The starting design is a 126-residue nanobody directed at the MpsC domain-containing protein of the Na+-translocating membrane potential-generating system from Epulopiscium sp. Nele67-Bin004. Every complex here is modeled and every binding outcome predicted, not measured. Numbering runs sequentially along each chain.

Target sequence: MKRNIKKVSKIVNELTMFLLEHQSTNIKVGVRNFDDKVVITAVAEDIEKMDIAVTNLKKSLSYPRTREIEEYCWELTGESETESGLAIVGSMVDEATIDYDETQLYVQLTRLIKK

Starting design: DVQLVESGGGLVQAGGSLRVSCAASGRTSGSRAMGWFRQAPGKEREFVAAIDRSGDSTYYADSVKGRFTISRDSAKNTVYLQMNSLKPEDTAVYYCAAGALIIRNGIITLNPKGYWGQGTQVTVSS

Predicted complex (target, then binder):
């Protein structure tokens, strides 16, 4: 339970850092807890070089989540203060929705909770 | 606020080729991921292919990889599906869709968000 809270916090931190690095002027992040999942949403305004940002998101989020890879990535950098990048986020989420236009990026990440 | 009109469907013999087109219009038509779904009689609508808004990334269902190619012409706001090496099991109504990309289990598909065309019939005879 405490480790899952840390993992959700890490996802929010890395996603927010990514959006700020792409020069977003307004970021809204929401976290919704359910019994069986956590849903994290971000809406970011004024992303510079949107096509590059979306490409990086797709690249990092396109790998299936497995227990082995998730635990490996977490052991390497999960509790590090150093930026881990979007790869650790991709290892901890089961589904991502990416929607965007010229100026706004919407990202929804779903992490399933297995007990 | 997106209008989608498909064209180019028809009858073709197995092993043949066909290209279907989707003209998009509306306020945000050029800023969406777009793609194709198909529905055979008695089956649920299934994902075929998607292309991102820039045209740089394409995604395909396993059943069509290597045979189908999706492309877009941003000047004409049109998405194409080139279908080669057609098989009778490709027979379906082909629907154009616009929406958001979904990544699940490492697989990228399209969430249409309710924006569909009217469909165009593709029939592959043996």
């Amino acid at each position: 339970m405490k480790r899952n809270i840390k993992k959700v916090s890490k996802i929010v931190n890395e996603l927010t850092m990514f959006l700020l690095e792409h020069q977003s002027t307004n970021i809204k992040v929401g976290v919704r807890n359910f019994d069986d999942k956590v849903v994290i949403t971000a809406v970011a305004e004024d992303i510079e070089k949107m096509d590059i940002a979306v490409t990086n998101l797709k690249k990092s989020l396109s790998y299936p989540r497995t227990r082995e890879i998730e635990e490996y990535c977490w052991e390497l950098t999960g509790e590090s203060e150093t930026e881990s990048g979007l790869a650790i986020v991709g290892s901890m989420v089961d589904e991502a929705t990416i929607d965007y236009d010229e100026t706004q990026l919407y990202v929804q990440l779903t992490r399933l909770i297995k007990k | 606020d997106v209008q989608l009109v498909e064209s180019g469907g028809g009858l073709v013999q197995a092993g043949g080729s066909l290209r279907v087109s989707c003209a998009a219009s509306g306020r945000t038509s050029g800023s969406r991921a777009m793609g194709w779904f198909r529905q055979a009689p008695g089956k649920e609508r299934e994902f075929v292919a998607a292309i991102d808004r820039s045209g740089d990334s394409t995604y395909y269902a396993d059943s069509v990889k290597g045979r189908f190619t999706i492309s877009r012409d941003s000047a004409k706001n049109t998405v194409y599906l080139q279908m080669n090496s057609l098989k009778p099991e490709d027979t379906a109504v082909y629907y154009c869709a616009a929406g958001a990309l979904i990544i699940r289990n490492g697989i990228i598909t399209l969430n249409p968000k309710g924006y569909w065309g009217q469909g165009t019939q593709v029939t592959v005879s043996s």

The binder's CDR3 runs alongside a target strand, with Leu101 and Ile103 pairing backbone to backbone with target Ile98 and Ala96. Binder Arg104 and Lys113 form salt bridges with target Glu95 and Asp99. In CDR2, Asp52, Ser57 and Tyr59 engage Lys58 on a target helix, while in CDR1, Ser31 rests on target Asp101.

## Candidate 1

For this binder, Arg53→Tyr is predicted to help binding. The CDR2 arginine packs on target Tyr100 and forms a salt bridge with target Glu102. Tyrosine lies against target Tyr100, Asp101 and Glu102 and hydrogen-bonds to the last, suggesting that a broad ring with a polar tip suits this patch. Binder Arg32 also gains contact with target Asp99 and Asp101, while binder Lys113 loses its salt bridge. The edit is carried forward.

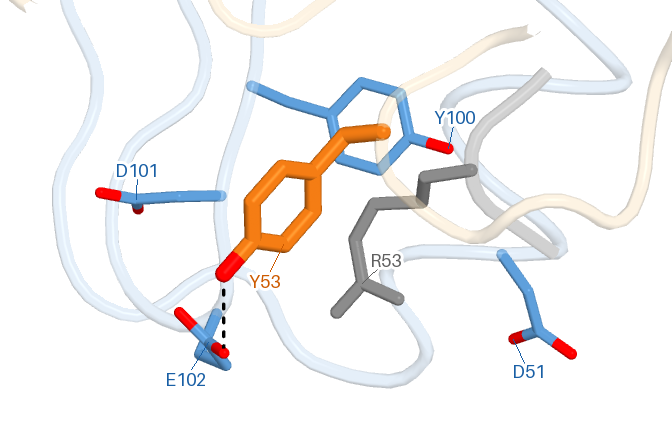
Arg53→Tyr near target Tyr100, Asp101 and Glu102, with the old side chain gray, the new one orange and target residues blue. In every panel, a dashed line is a polar contact in that particular model; the description keeps to bonds found in a majority of the models.

## Candidate 2

Tyr59→Met/Gly99→Tyr/Ile108→Asp is predicted to be strongly affinity-reducing relative to the best design so far. No reliable pose emerges, so new contacts cannot be assessed. Binder Tyr59 and Ile108 both contact target Lys58 beforehand, and binder Gly99 only grazes target Asp99. Lost contacts or added bulk could be responsible.

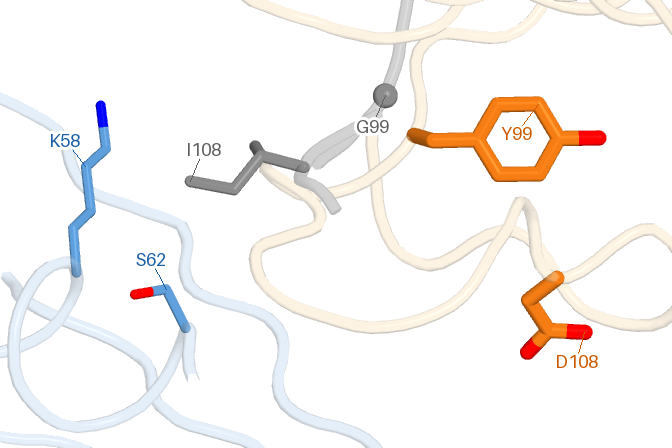
Gly99→Tyr and Ile108→Asp with target Lys58 and Ser62.

## Candidate 3

Our calculations indicate that Arg32→Asn/Arg104→His strongly disfavors complex formation. The binder's arginines form salt bridges with target Asp101 and Glu95, whereas their shorter replacements hydrogen-bond to target Asp99 and Glu95. Binder Tyr53 also loses target Glu102. Removing both charges beside this acidic surface may be costly, though neither edit is isolated.

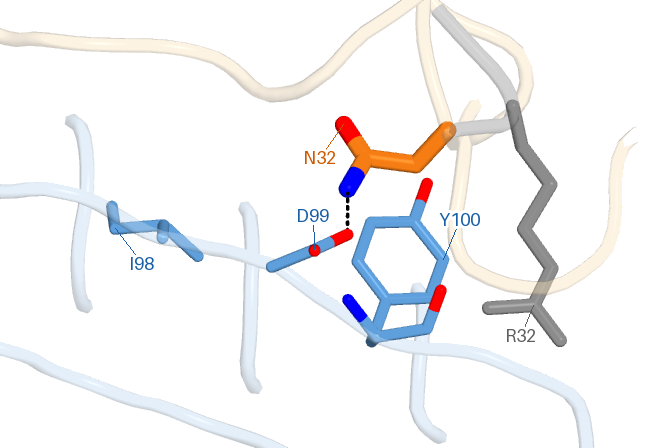
Arg32→Asn near target Ile98, Asp99 and Tyr100, with the old binder overlaid on the new pose.

## Candidate 4

The Tyr53→Phe/Tyr59→Asp/Gly106→Ser change seems to hurt predicted binding. Lacking the hydroxyl, binder Phe53 leaves target Tyr100, Asp101 and Glu102 for target Val54, and binder Asp59 loses the hydrogen bond to target Lys58. In CDR3, Ser106 gains one to the backbone of target Ser62, apparently too little to compensate.

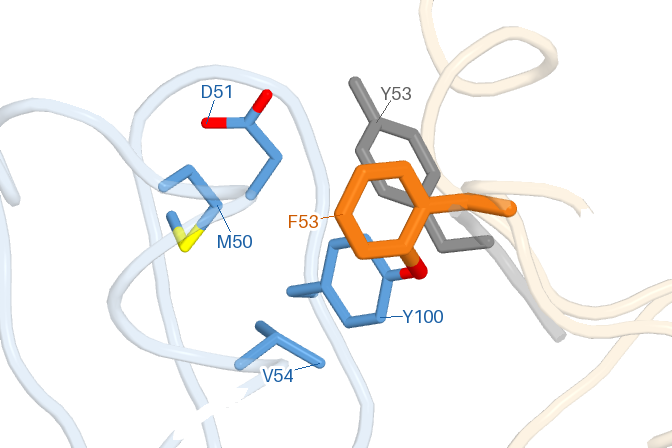
Tyr53→Phe with target Met50, Asp51, Val54 and Tyr100, the old binder overlaid on the new pose.

## Candidate 5

The Ser54→Met/Ile103→His variant's predicted engagement with the target fades sharply, and the complex cannot be modeled with confidence. Methionine lacks the hydroxyl with which binder Ser54 bonds to target Tyr100. Histidine puts a polar ring where binder Ile103 packs against target Leu61, Ser62 and Ala96. Either could contribute.

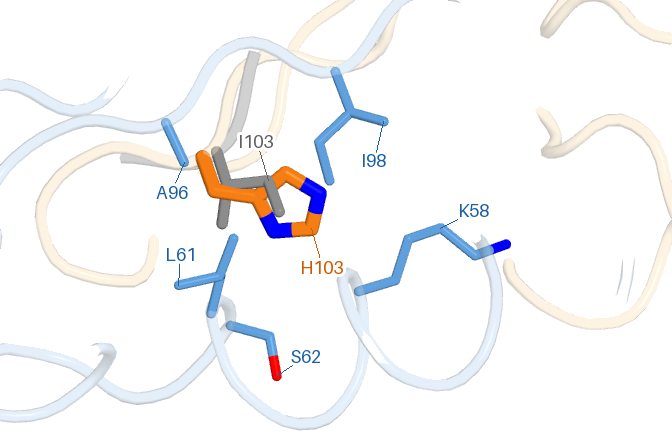
Ile103→His among target Lys58, Leu61, Ser62, Ala96 and Ile98.

## Candidate 6

Were the binder to take on Met34→Arg/Ile102→Leu, the expected result would be improved binding. Binder position 34 has no lasting target contact either way, and Leu102 packs on target Glu95 as isoleucine does. Binder Ala100 loses its packing on target Asp99. The contacts do not explain the gain, and both edits are carried forward.

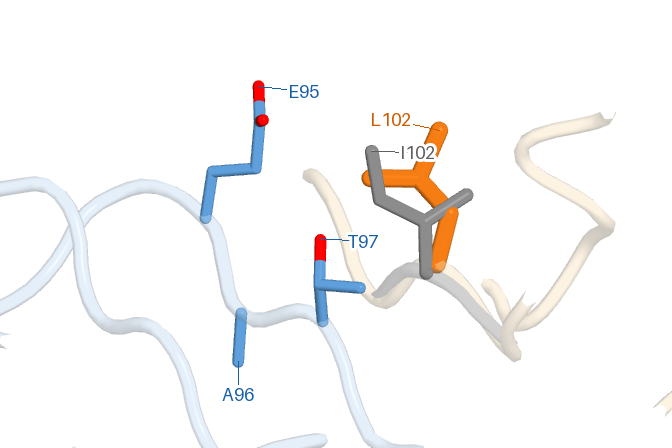
Ile102→Leu beside target Glu95, Ala96 and Thr97.

## Candidate 7

For this binder, Ile103→His alone is predicted to hinder binding severely. Histidine keeps the backbone pairing with target Ala96 but trades packing on target Leu61 and Ser62 for target Lys58, Ala96 and Ile98. Binder Ile108 loses target Lys58. Despite new contacts elsewhere, this site between helix and strand appears to prefer an aliphatic side chain.

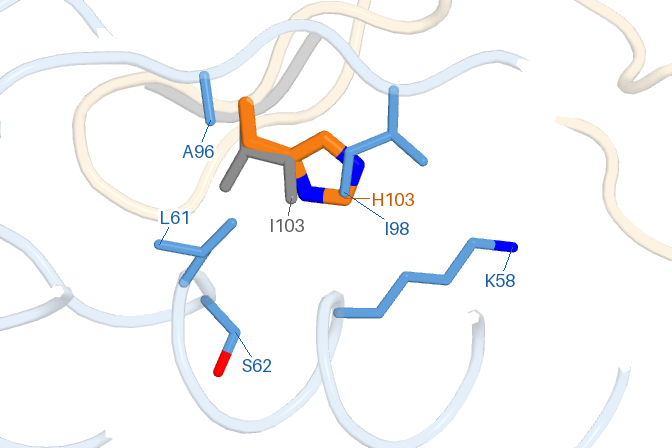
Ile103→His with target Lys58, Leu61, Ser62, Ala96 and Ile98.

## Candidate 8

Arg32→His/Ile107→Arg/Lys113→Asn is computed to be affinity-enhancing. In CDR1, His32 gives up the salt bridge with target Asp101 but keeps the backbone hydrogen bond to target Asp99 and packs on target Tyr100 and Asp101. Binder positions 107 and 113 make little contact before or after, and binder Ala100 regains target Asp99. The ring's fit is a plausible cause, but no edit is isolated. All three are carried forward.

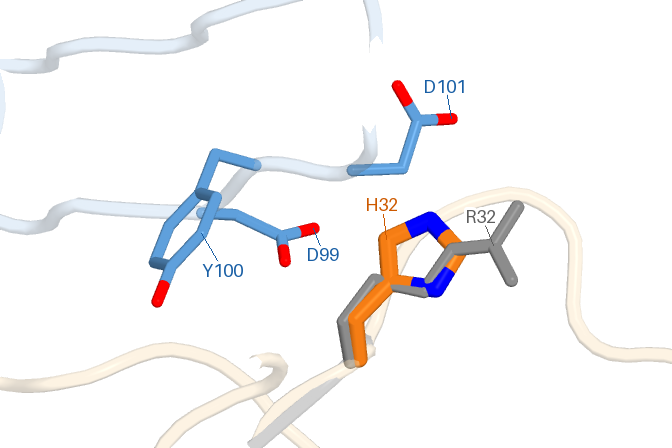
Arg32→His beside target Asp99, Tyr100 and Asp101.

## Candidate 9

Our calculations indicate that Gly30→Glu/Ser54→Arg is roughly neutral toward complex formation. Binder position 30 only brushes target Asp99 in either form. Binder Arg54 replaces serine's hydrogen bonds to target Tyr100 with packing, possibly an even exchange. The edits are not kept.

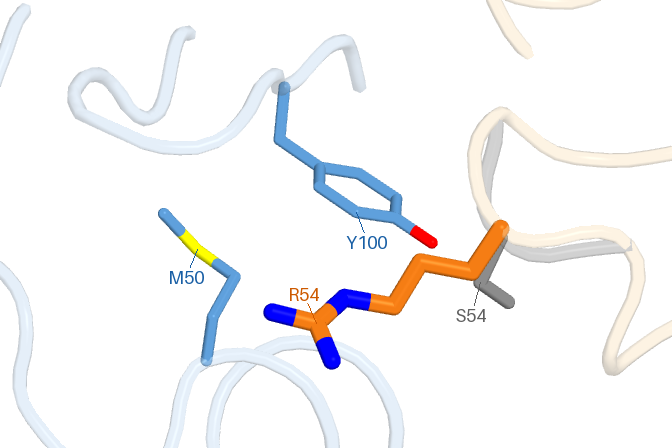
Ser54→Arg near target Met50 and Tyr100.

## Candidate 10

The Leu101→Trp change seems to hurt predicted binding badly. Tryptophan retains the backbone pairing with target Ile98 and adds packing on target Lys58. However, binder Ser31 and His32 lose their backbone hydrogen bonds to target Asp99, and His32 leaves target Tyr100. The large ring may displace CDR1 indirectly.

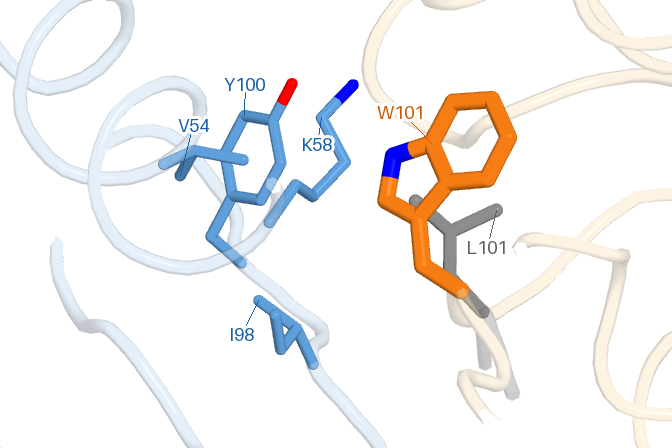
Leu101→Trp among target Val54, Lys58, Ile98 and Tyr100.

## Candidate 11

The Ala100→Trp variant's engagement with the target likely remains steady in the model. Both side chains pack on target Asp99, and binder His32 gains hydrogen bonds to target Asp99 and Tyr100. This CDR3 position seems to have room for bulk without profiting from it, and alanine stays.

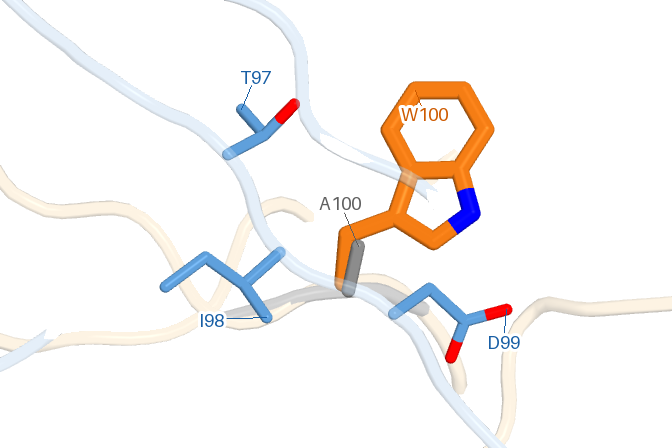
Ala100→Trp beside target Thr97, Ile98 and Asp99.

## Candidate 12

Were the binder to take on Tyr53→Ala/Leu102→Ile, the predicted result would be a large loss of binding. Binder Ala53 still touches target Tyr100 but cannot reach target Asp101 or Glu102, and CDR1 loses its backbone bonds to target Asp99. The restored isoleucine still packs on target Glu95. The missing ring is the more visible change, though the reversion may also matter.

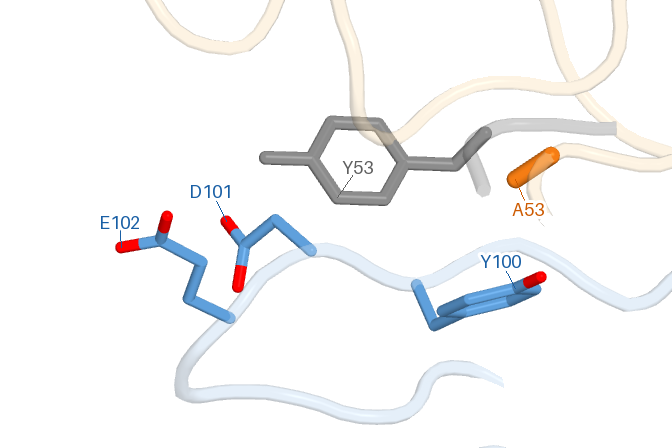
Tyr53→Ala with target Tyr100, Asp101 and Glu102.

## Candidate 13

For this binder, His32→Tyr/Ser57→Trp/Ile108→Tyr is predicted to hinder binding greatly. Binder Tyr32 only skims target Asp99, losing histidine's contacts. Binder Trp57 swaps a hydrogen bond to target Lys58 for packing on target Thr55 and Lys58, and binder Tyr108 moves from that lysine to target Ser62. Binder Ile103 also loses packing, so the larger rings may collectively unseat the loops.

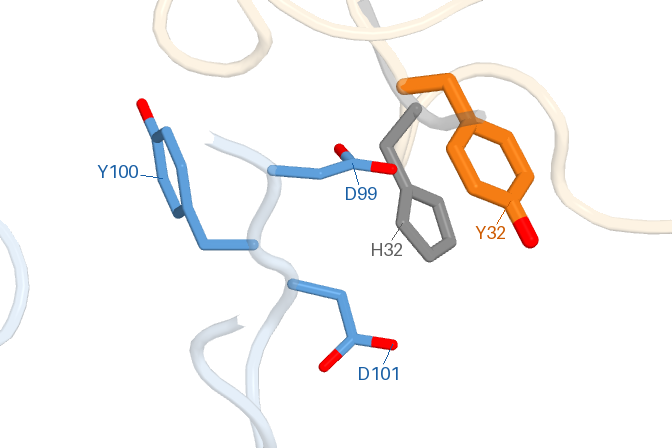
His32→Tyr with target Asp99, Tyr100 and Asp101.

## Candidate 14

Ala33→Arg/Tyr53→Asn/Ile108→Val is computed to be strongly affinity-reducing. Where alanine hardly touches, binder Arg33 forms a salt bridge with target Asp99 and engages target Tyr100. Yet the pose shifts: binder Asn53 has no stable contact, binder Val108 leaves target Lys58, and the backbone bonds of Ser31 and His32 to target Asp99 disappear. The new charge pair apparently cannot offset these losses.

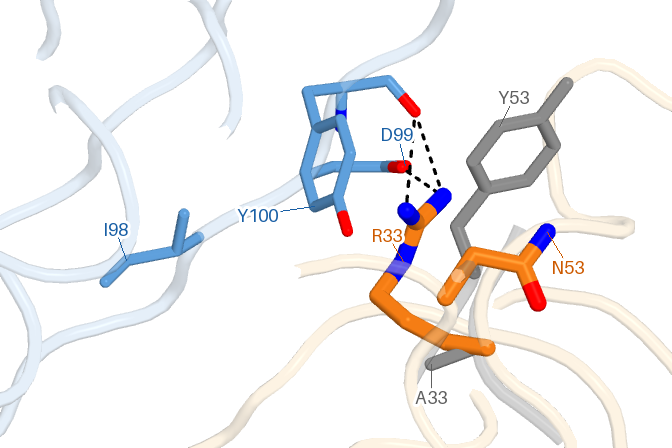
Tyr53→Asn and Ala33→Arg with target Ile98, Asp99 and Tyr100, the old binder overlaid on the new pose.

## Candidate 15

Our calculations indicate that Ser31→Leu/Tyr53→Phe disfavors complex formation. Binder Leu31 loses serine's backbone hydrogen bond to target Asp99, and binder Phe53 merely grazes target Tyr100. As in candidate 4, phenylalanine fails to hold target Glu102. This suggests a role for the hydroxyl, although both candidates include other edits.

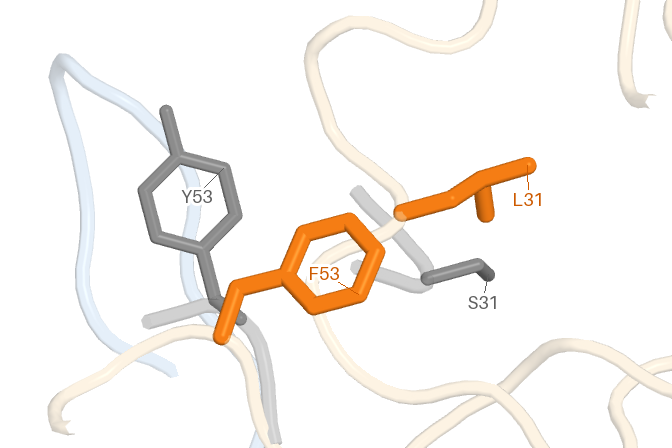
Tyr53→Phe and Ser31→Leu, with the old binder overlaid on the new pose and no target residue close enough to draw.

## Candidate 16

The Asp52→Thr change seems to hurt considerably in the calculations. The CDR2 aspartate forms a salt bridge with target Lys58 and both hydrogen-bonds to and packs on target Tyr100. Neutral threonine scarcely contacts either, and CDR1 loses its backbone bonds to target Asp99. The carboxylate probably anchors the binder across helix and strand.

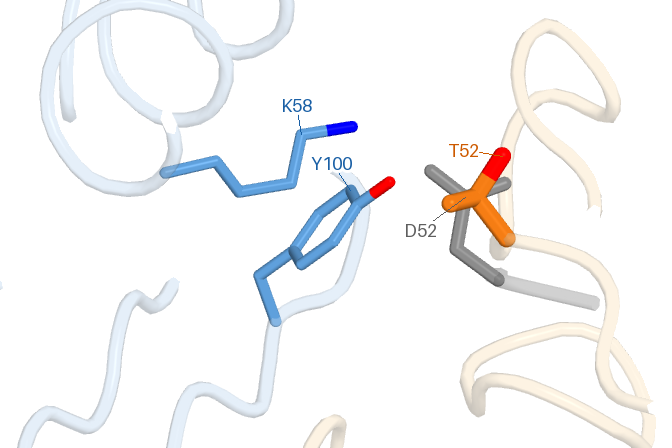
Asp52→Thr with target Lys58 and Tyr100.

## Candidate 17

The Ala33→Pro variant's modeled engagement with the target fades steeply. Neither residue does more than brush target Asp99, but neighboring binder Ser31 and His32 lose their backbone bonds to it. Proline restricts the backbone and lacks an amide hydrogen, so it probably distorts this part of CDR1.

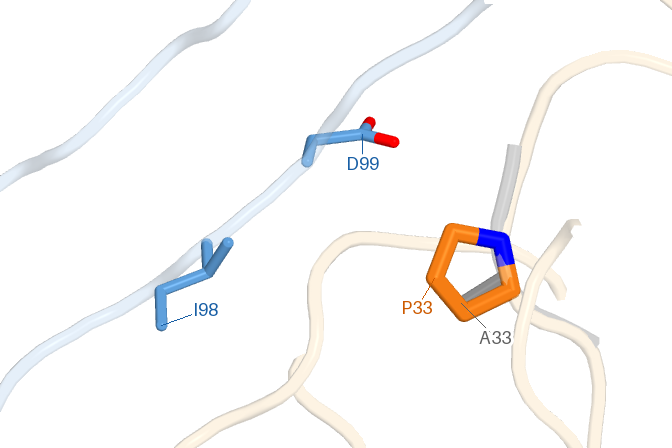
Ala33→Pro near target Ile98 and Asp99.

## Candidate 18

Were the binder to take on Tyr53→Ser/Leu101→Tyr, a large loss of binding would be expected. Binder Ser53 hydrogen-bonds to target Tyr100 but gives up target Asp101 and Glu102. Binder Tyr101 keeps its backbone pairing and adds contacts with target Val54 and Lys58, yet CDR1 loses its backbone bonds to target Asp99, as with tryptophan here. Both edits may contribute.

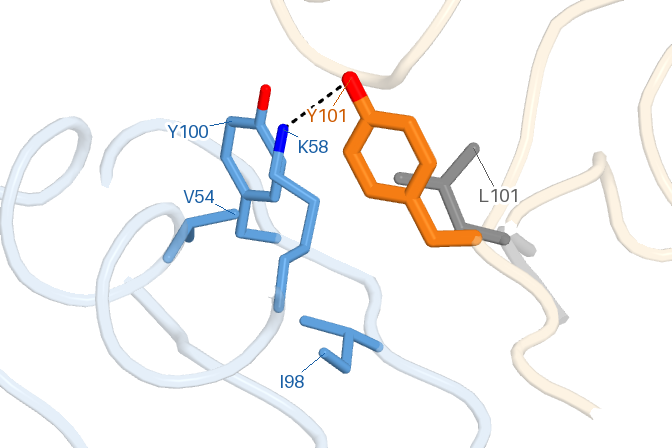
Leu101→Tyr among target Val54, Lys58, Ile98 and Tyr100.

## Final design and target preferences

The best design overall is candidate 8, carrying Arg32→His/Met34→Arg/Arg53→Tyr/Ile102→Leu/Ile107→Arg/Lys113→Asn. It is predicted to bind far better than the start, with a confidently modeled interface.

Final design: DVQLVESGGGLVQAGGSLRVSCAASGRTSGSHARGWFRQAPGKEREFVAAIDYSGDSTYYADSVKGRFTISRDSAKNTVYLQMNSLKPEDTAVYYCAAGALLIRNGRITLNPNGYWGQGTQVTVSS

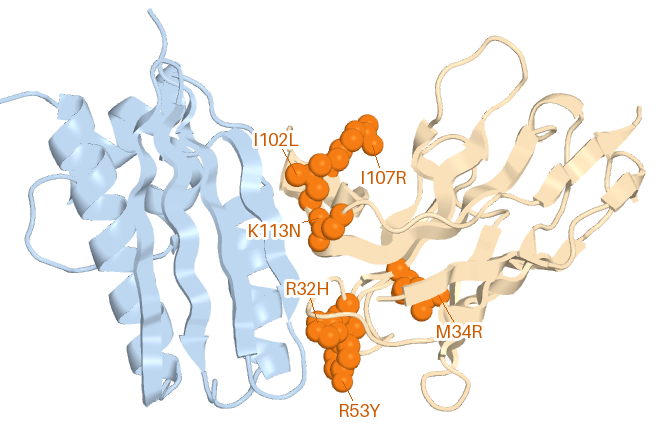
The whole final complex, with the target pale blue, the binder pale orange and side chains that differ from the start as orange spheres.

The predictions favor a binder whose CDR3 pairs with the target strand at Ala96 and Ile98, using aliphatic side chains at binder positions 101 and 103. They favor aspartate at binder position 52, spanning target Lys58 and Tyr100, and tyrosine at 53, covering target Tyr100, Asp101 and Glu102. Evidence from combined edits also supports binder His32 against target Tyr100, Arg104 opposite target Glu95, and Ser57, Tyr59 and Ile108 around target Lys58. Binder positions 30, 54 and 100 tolerate some variation.

The predictions disfavor aromatic bulk at binder position 101, histidine at 103, proline at 33 and threonine at 52. Designs that replace binder Tyr53 or lose the CDR1 backbone bonds to target Asp99 also fare poorly, even when they gain contacts elsewhere.